The surface this antibody Fv covers is a patch of strands and loops, rich in aromatic side chains with polar groups among them. It belongs to a cyclophilin-like domain-containing protein from Staphylococcus, and our sequence may be just one domain of it.

Target: MTHISLTIQDKTYDATLYDNPTTHQLSTLLPLTITMNELHGNEKYHTLDTTLPTNAEAVRTIKTGDFMLYGDNTLVLFYQDFSTPYTYTKLGKLNDTTDLENLLGHGNVTITISKAE

Starting antibody: VH: EVQLVESGGGLVQPGGSLRLSCVASGLTISKYAFSWVRQAPGKGLEWVSAISSSGGITYYSDSVKGRFTISRDSSMNTLYLQMDSLRVEDTAVYFCARGSGYDDDSEYFVLLSFSYWGQGTLVTVSS VL: QSVVTQPPSVSAAPGQKVTISCSGGSFNIGNGVVSWYQQLPGTAPKLLIYDNDERPSGIPDRFSGSKSGTSATLDITGLQTGDEADYYCGTELRYSLPYVFGGGTKLTVL

Predicted starting complex, target first:
């Protein structure tokens, strides 16, 4: 497992990447500064200009702080707990989600993803 | 008992405008996402436009974007489709359809399916 | 061309089984959720299957849905003449467009 940082405004969240082909290739793109779009008060998403390896599975239950890939190019950061019928490739999770929703807001947000130092 | 009743269809010339209405009964329109779906004569279903349950998010197919506007009036429990700059290829029966919305146990909403449909209203765009 | 594709027609005799396919890709059927609609001649569509394989109240269990990979299937068993209709699959284009329909399949009961 690899530690990464997600920075939103001036707050940095520690996150753990799972160890799989998808996260290995994602790590080669870091640091990555992206504007994430809002979907329905549940999640932020960003479509990459490139594709990643996929291993989509039925995750069934989403937890706040889950970080996933939809299709082969769309990064998703969840900030609500809910059940989902969709399949995703798991990437990782934020280790502490304190104040996450407030900091993300319900509109577009700029996030910097970097390797932990 | 849920009913959706469309009206406002008719014959119009290219470049003209029409406003379609969909009056709902048996449900509160602001609790659900809604779509307009059209079907040209002898053709399949085509999704046209959607509005979220909050009314804050609207979507349009590429074929109508910039020309059609979806809206609603919660006090009249009515969904609208304003159609401007109409073209011959817009000729179709237009249905309003309720998206899968909240059930009593869910605060999350996505457009997964259309559980209720109106009877449709015919729009003919012809010189 | 439709993002998801269906055979234009299928046919079978009363009492038999028919299978209607809906083929797409990872962004729709593969990772997404499929619904099925029945449109009887001269009527509005009716929801048959949602959430890949769930039936709304009032839909008999001889209608069943399933999904494998990037393809979905509607099975109709015990065919009746009243099942003669057009059948559409639909799916969300997650993170893109809210919805897309397949081209439709005309079922003839012979």
């Amino acid at each position: 497992m690899t530690h990464i940082s997600l920075t939103i405004q001036d707050k940095t969240y520690d996150a753990t990447l799972y160890d799989n082909p998808t996260t290995h290739q994602l790590s080669t793109l870091l640091p990555l500064t992206i504007t994430m779009n809002e979907l329905h008060g549940n999640e932020k998403y960003h479509t990459l200009d490139t594709t990643l390896p996929t291993n989509a599975e039925a995750v069934r239950t989403i937890k706040t702080g889950d970080f996933m890939l939809y299709g082969d190019n769309t990064l998703v950061l969840f900030y609500q707990d809910f059940s989902t019928p969709y399949t995703y490739t798991k990437l990782g999770k934020l280790n502490d989600t304190t104040d996450l929703e407030n900091l993300l807001g319900h509109g577009n947000v700029t996030i910097t993803i970097s390797k932990a130092e | 008992e849920v009913q959706l009743v469309e009206s406002g269809g008719g014959l119009v010339q290219p470049g003209g405008s029409l406003r379609l209405s969909c009056v709902a009964s048996g449900l509160t329109i602001s609790k659900y996402a809604f779509s307009w779906v059209r079907q040209a004569p002898g053709k399949g279903l085509e999704w046209v436009s959607a509005i979220s349950s909050s009314g804050g998010i609207t979507y349009y197919s590429d074929s109508v974007k910039g020309r059609f506007t979806i809206s609603r009036d919660s006090s009249m429990n009515t969904l609208y489709l304003q159609m401007d700059s109409l073209r011959v290829e817009d000729t179709a029966v237009y249905f309003c359809a309720r998206g899968s919305g909240y059930d009593d146990d869910s605060e999350y909403f996505v457009l997964l399916s259309f559980s209720y449909w109106g009877q449709g209203t015919l729009v003919t765009v012809s010189s | 061309q439709s993002v998801v594709t269906q055979p234009p027609s299928v046919s079978a005799a009363p009492g038999q089984k028919v299978t209607i396919s809906c083929s797409g890709g990872s962004f729709n059927i593969g990772n997404g959720v499929v619904s099925w609609y029945q449109q009887l001649p001269g009527t509005a569509p009716k929801l048959l299957i949602y959430d890949n394989d769930e039936r709304p109240s009032g839909i008999p269990d001889r209608f069943s849905g399933s999904k494998s990979g990037t393809s979905a299937t509607l099975d109709i068993t015990g065919l009746q003449t009243g099942d003669e209709a057009d059948y559409y699959c639909g799916t969300e284009l997650r993170y893109s467009l809210p919805y897309v329909f397949g081209g439709g399949t005309k079922l003839t009961v012979l």

Every structure and binding effect here comes from computational prediction, with nothing measured. H: and L: mark the antibody's heavy and light chains, each numbered sequentially, and target residues carry no prefix.

We begin with L:Asn31→Leu/L:Arg94→Tyr/L:Tyr95→Pro. The asparagine hydrogen-bonds to Thr87, the arginine forms a salt bridge with Glu43, and the tyrosine lies across the target's strands. Computed binding goes down sharply. No reliable pose emerges, so we can only suspect the loss of those interactions.

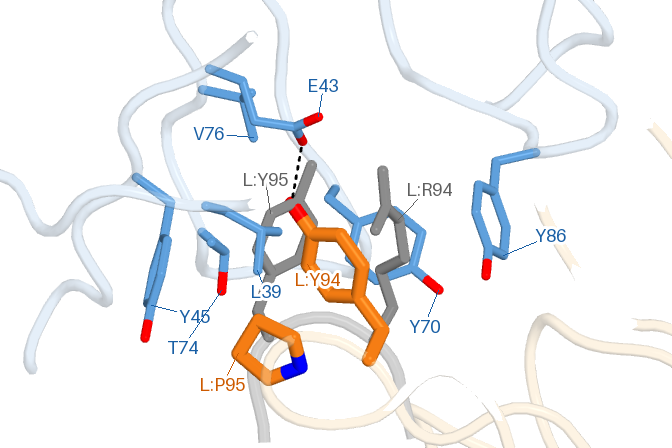
L:Tyr95→Pro/L:Arg94→Tyr, with old side chains gray, new ones orange, and target residues including Glu43, Tyr70 and Tyr86 blue. Each close-up shows one of several predicted models, with close polar atoms joined by dashes; only those that persist from model to model count as bonds in the text.

Next comes H:Tyr108→Thr/L:Glu92→Trp/L:Arg94→His. The original residues meet Phe82, Tyr86 and Glu43, respectively. Again computed binding falls a long way, and the pose is uncertain. Histidine probably cannot sustain the salt bridge, though any of the three mutations could be responsible.

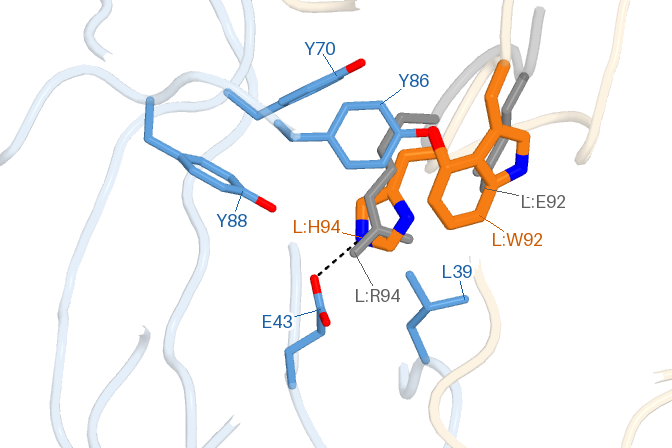
L:Arg94→His/L:Glu92→Trp near Glu43, Tyr70 and Tyr86.

L:Asn31→Lys/L:Gly32→Pro/L:Arg94→Tyr changes residues that all touch Tyr70, the glycine through a backbone hydrogen bond. The result is a large drop in computed binding, with no dependable placement. Proline may distort the loop, and the salt-bridging arginine is gone too.

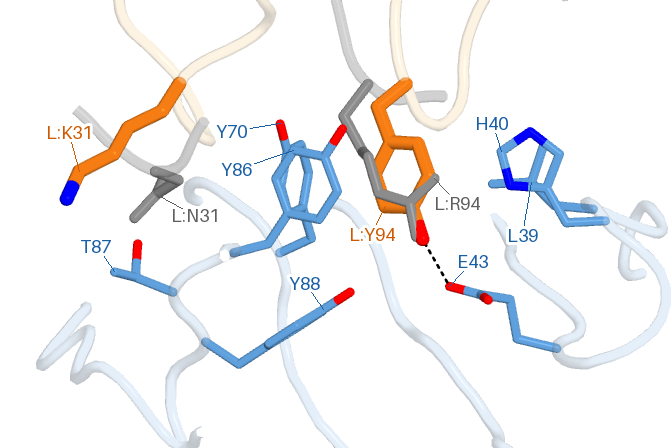
L:Arg94→Tyr/L:Asn31→Lys with Glu43, Tyr70 and Thr87.

Now take L:Tyr95→Asp alone. This tyrosine rests against Leu39, Tyr45, Tyr70, Thr74 and Val76, and hydrogen-bonds to Glu43 and Tyr88. Computed binding goes down steeply. The new contacts are unclear, but aspartate would plausibly leave that surface uncovered and repel Glu43.

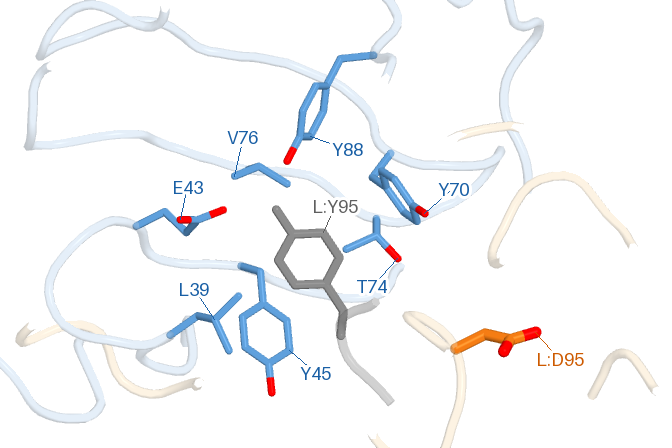
L:Tyr95→Asp, superimposed on the earlier pose, among Glu43, Tyr45, Tyr70 and Tyr88.

What about L:Val33→Ile, adding one carbon against Pro85 and Tyr86? Computed binding goes down, and the pose becomes unreliable. Perhaps there is little spare room here.

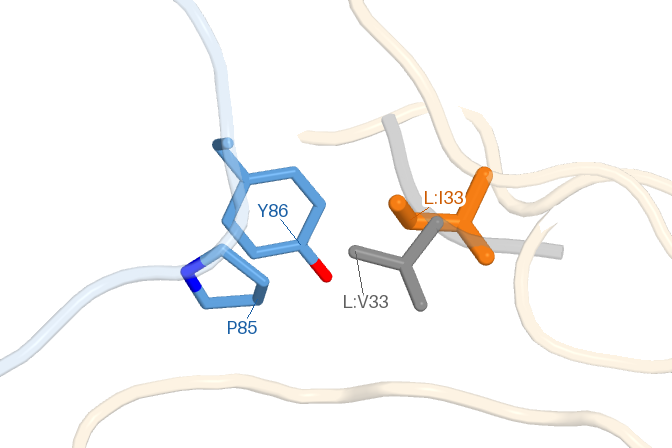
L:Val33→Ile beside Pro85 and Tyr86.

Still working from the starting antibody, L:Asn28→Ser replaces a residue that only grazes Tyr70. Computed binding goes up, making this the best design so far. Serine has no lasting target contact, but L:Phe27 now reaches Thr74, L:Asn31 gains a hydrogen bond to Thr87's backbone, and H:Phe109 meets His40. The benefit seems indirect.

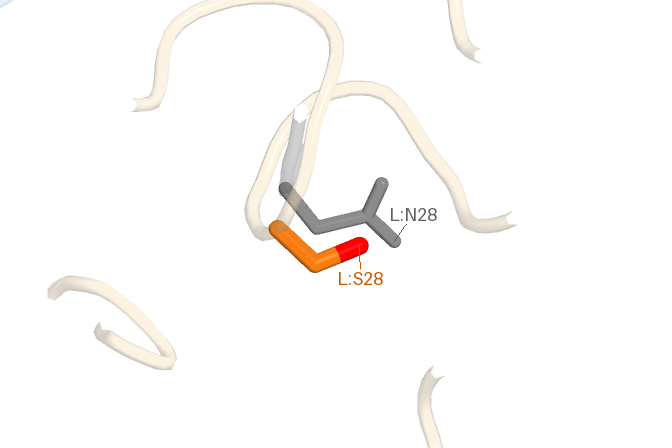
L:Asn28→Ser, with no target residue near enough to draw.

On that background, H:Phe109→Tyr adds a hydroxyl to a residue that leans on His40 and bonds to it through the backbone. Computed binding holds about level, and phenylalanine stays. The tyrosine sits on Pro85 instead, apparently an even trade.

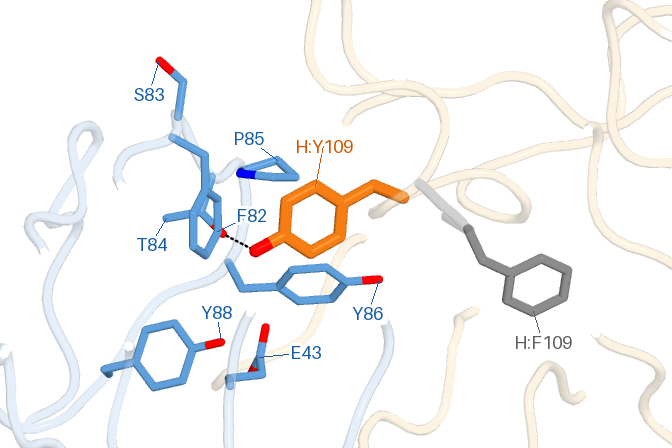
H:Phe109→Tyr near Phe82, Pro85 and Tyr86, with the old binder superimposed on the new pose.

L:Glu92→Asp shortens an acid that hydrogen-bonds to Tyr86. Computed binding is essentially unchanged, so this candidate is set aside. Aspartate keeps the bond and also presses against Tyr86, suggesting that either length serves.

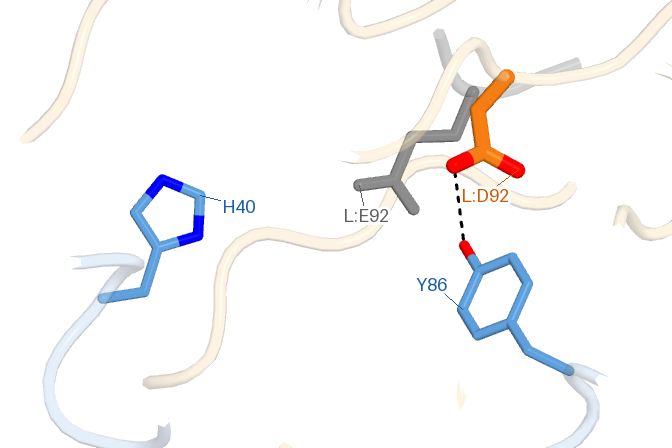
L:Glu92→Asp with His40 and Tyr86.

Consider L:Phe27→Val/L:Glu92→Val/L:Arg94→Ile. The phenylalanine covers Tyr70, Gly71, Asn73 and Thr74, the glutamate bonds to Tyr86, and the arginine to Glu43 and Tyr88. Computed binding drops heavily. L:Val27 keeps only its backbone bond, while L:Val92 and L:Ile94 both touch Tyr86 but make no polar interactions. Hydrophobic contact seems a poor substitute for what is lost.

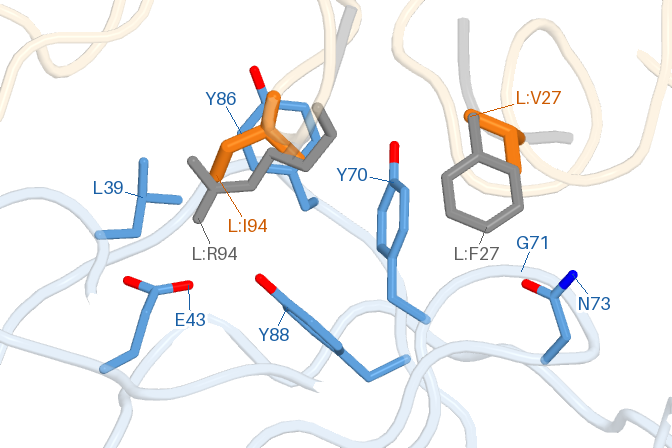
L:Arg94→Ile/L:Phe27→Val around Glu43, Tyr70, Asn73 and Tyr86.

In H:Ile57→Tyr/H:Val110→Asp/L:Glu92→Asp, the outgoing isoleucine touches His40, the valine brushes Tyr86, and the glutamate bonds to Tyr86. Computed binding rises, and all three mutations carry forward. H:Tyr57 stays on His40, H:Asp110 has no stable partner, L:Asp92 keeps the bond, and H:Phe109 shifts onto Pro85 and Tyr86. Since L:Asp92 was neutral alone, the heavy-chain mutations probably contribute, but we cannot separate them.

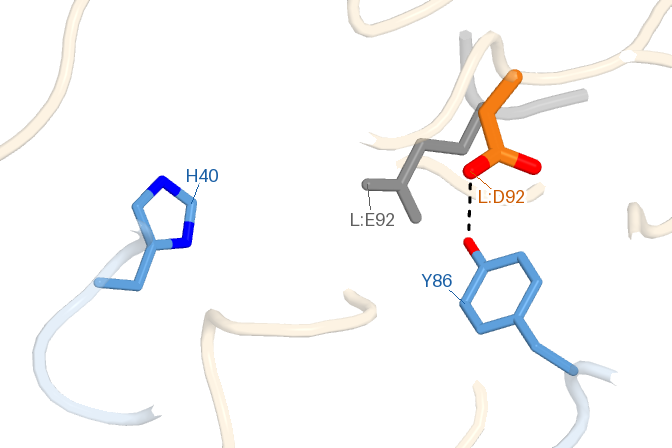
L:Glu92→Asp, one of this candidate's mutations, beside His40 and Tyr86.

H:Gly101→Pro/L:Leu97→Asn/L:Pro98→Thr alters loop residues with no consistent hold on the target. Up goes computed binding, and this becomes the best design so far. Only L:Asn97 reaches the target, skimming Leu39 and His40, so the contacts do not explain the gain.

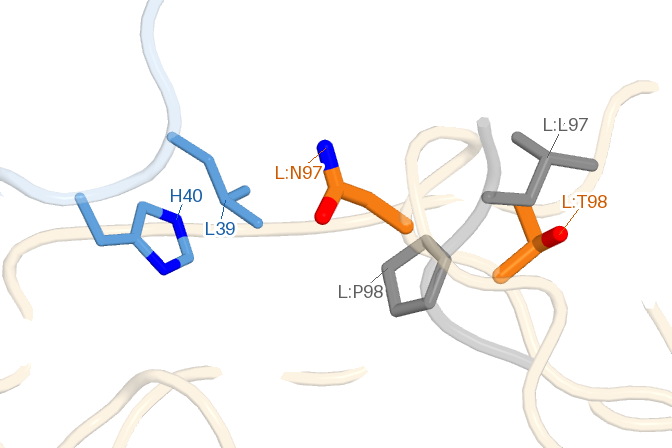
L:Leu97→Asn/L:Pro98→Thr near Leu39 and His40.

H:Ser100→Asp/H:Asp110→Val also replaces residues lacking steady contacts, and restores the original valine. Computed binding goes up, and we keep both. H:Val110 settles against His40, while H:Asp100 has no regular partner. Hydrogen bonds appear from H:Tyr57 to Gly41, H:Asp103 to Ser83 and H:Tyr108 to His40, although H:Tyr108 leaves Glu43. The heavy-chain loops may be seated better overall.

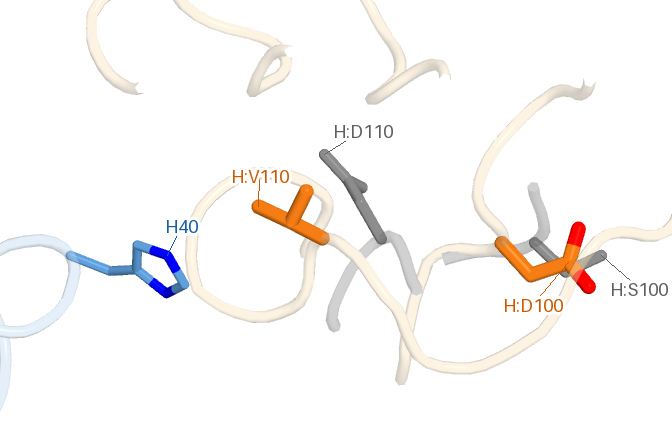
H:Asp110→Val/H:Ser100→Asp with His40.

Now for H:Tyr108→Asn/H:Phe109→Tyr. The first ring contacts His40, Asn42 and Phe82, and the second Phe82 and Thr84 through Tyr86. Computed binding hardly moves, and neither mutation is retained. H:Asn108 hydrogen-bonds to His40 and Asn42, and H:Tyr109 to Ser83's backbone, but both lose Phe82. New bonds may just offset lost packing.

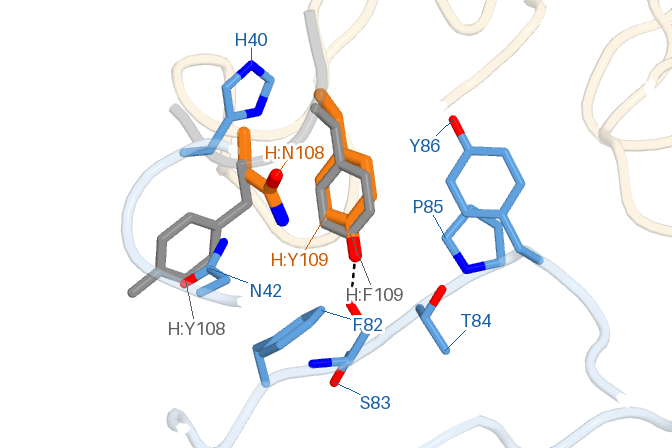
H:Phe109→Tyr/H:Tyr108→Asn among His40, Asn42, Phe82 and Ser83.

L:Tyr95→Ile puts a branched hydrophobic side chain in place of the ring that spans the strands and bonds to Glu43 and Tyr88. Computed binding declines. Isoleucine still touches Tyr45, Tyr70 and Thr74, but loses Leu39, Val76 and the hydrogen bonds. This site appears to reward tyrosine's reach and hydroxyl.

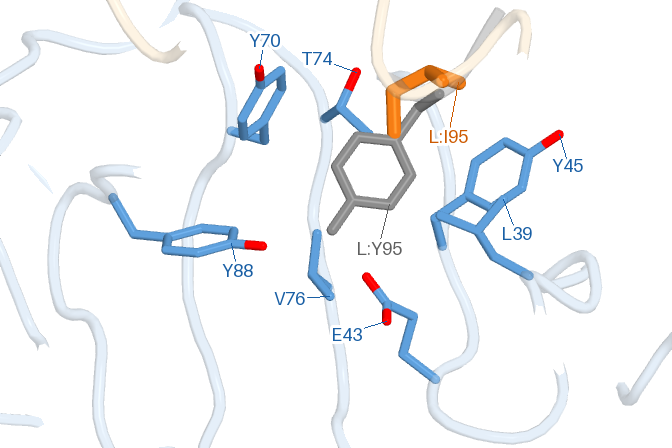
L:Tyr95→Ile with Glu43, Tyr45, Tyr70, Thr74 and Tyr88.

With H:Tyr108→Ala/L:Val33→Tyr/L:Asp92→Phe, we change the ring on His40, Asn42 and Phe82, the valine on Pro85 and Tyr86, and the acid bonded to Tyr86. Computed binding goes far down. H:Ala108 retains only Phe82, L:Tyr33 bonds to Pro85's backbone but leaves Tyr86, and L:Phe92 scarcely reaches Tyr86. A looser hold on Tyr86 and His40 is a likely cause.

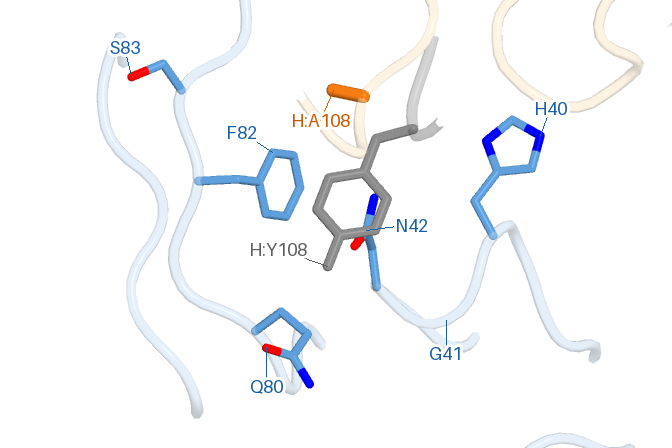
H:Tyr108→Ala near His40, Asn42 and Phe82.

In H:Tyr59→Ser/H:Tyr108→Arg/L:Asn31→Thr, both tyrosines start against His40, and the asparagine's side chain bonds to the backbones of Gly71 and Thr87. Computed binding comes out lower. H:Ser59 disengages, and H:Arg108 contacts Asn42 and Phe82 but not His40. L:Thr31 keeps the backbone pairing with Thr87, but trades the other bonds for one to Tyr70. Any of these losses could matter.

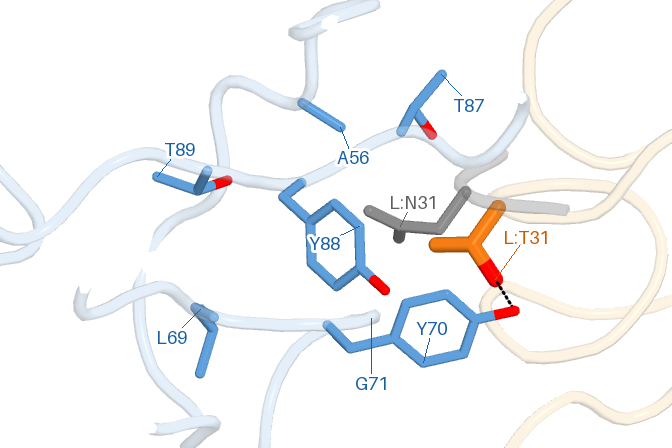
L:Asn31→Thr among Tyr70, Gly71 and Thr87.

L:Phe27→Val/L:Tyr95→Ile replaces two rings that touch Tyr70, the second also bonding to Glu43 and Tyr88. Computed binding goes down. L:Val27 touches Tyr70 without the former backbone bond, and L:Ile95 again reaches only Tyr45, Tyr70 and Thr74. The isoleucine, unfavorable alone, may be explanation enough.

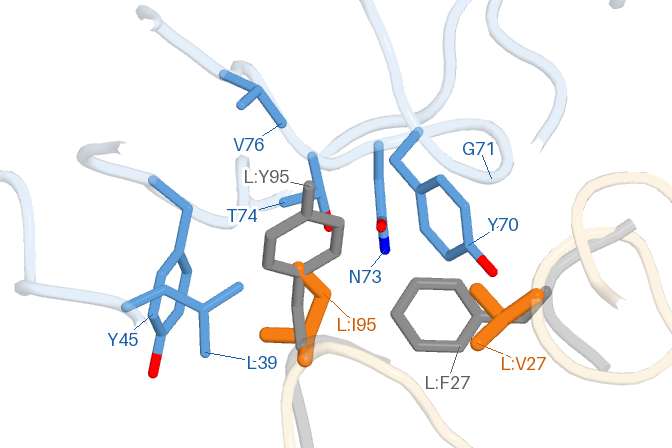
L:Tyr95→Ile/L:Phe27→Val with Tyr45, Tyr70 and Thr74.

The best design overall is therefore the twelfth candidate, with computed binding far above the start. It carries H:Ile57→Tyr/H:Ser100→Asp/H:Gly101→Pro and L:Asn28→Ser/L:Glu92→Asp/L:Leu97→Asn/L:Pro98→Thr.

Its sequence: VH: EVQLVESGGGLVQPGGSLRLSCVASGLTISKYAFSWVRQAPGKGLEWVSAISSSGGYTYYSDSVKGRFTISRDSSMNTLYLQMDSLRVEDTAVYFCARGDPYDDDSEYFVLLSFSYWGQGTLVTVSS VL: QSVVTQPPSVSAAPGQKVTISCSGGSFSIGNGVVSWYQQLPGTAPKLLIYDNDERPSGIPDRFSGSKSGTSATLDITGLQTGDEADYYCGTDLRYSNTYVFGGGTKLTVL

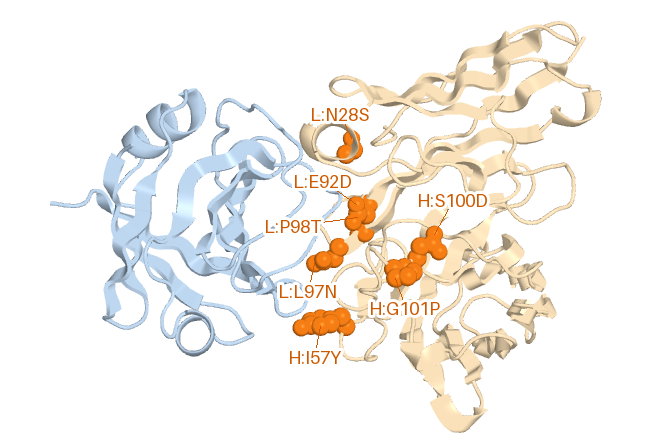
The whole final complex, with the target pale blue, the binder pale orange, and side chains that differ from the start as orange spheres.

So what does this target want? Most clearly, the predictions favor L:Tyr95, with its ring across the strands and its hydroxyl near Glu43 and Tyr88. They favor compact L:Val33 against Pro85 and Tyr86, and accept either L:Glu92 or L:Asp92 as an acidic partner for Tyr86. They also support positively charged L:Arg94 opposite Glu43 and the amide of L:Asn31 at Thr87, although that evidence comes from combined mutations.

On the heavy chain, the favored design gathers H:Tyr57, H:Tyr59, H:Tyr108 and H:Val110 around His40, and lays aromatic H:Phe109 along the loop from Phe82 to Tyr86, with some room to exchange packing for hydrogen bonds. The predictions argue against replacing L:Tyr95 with something smaller or acidic, enlarging L:Val33, or swapping the light chain's polar anchors for hydrophobic residues. They favor preserving that core chemistry and varying the loop positions around it.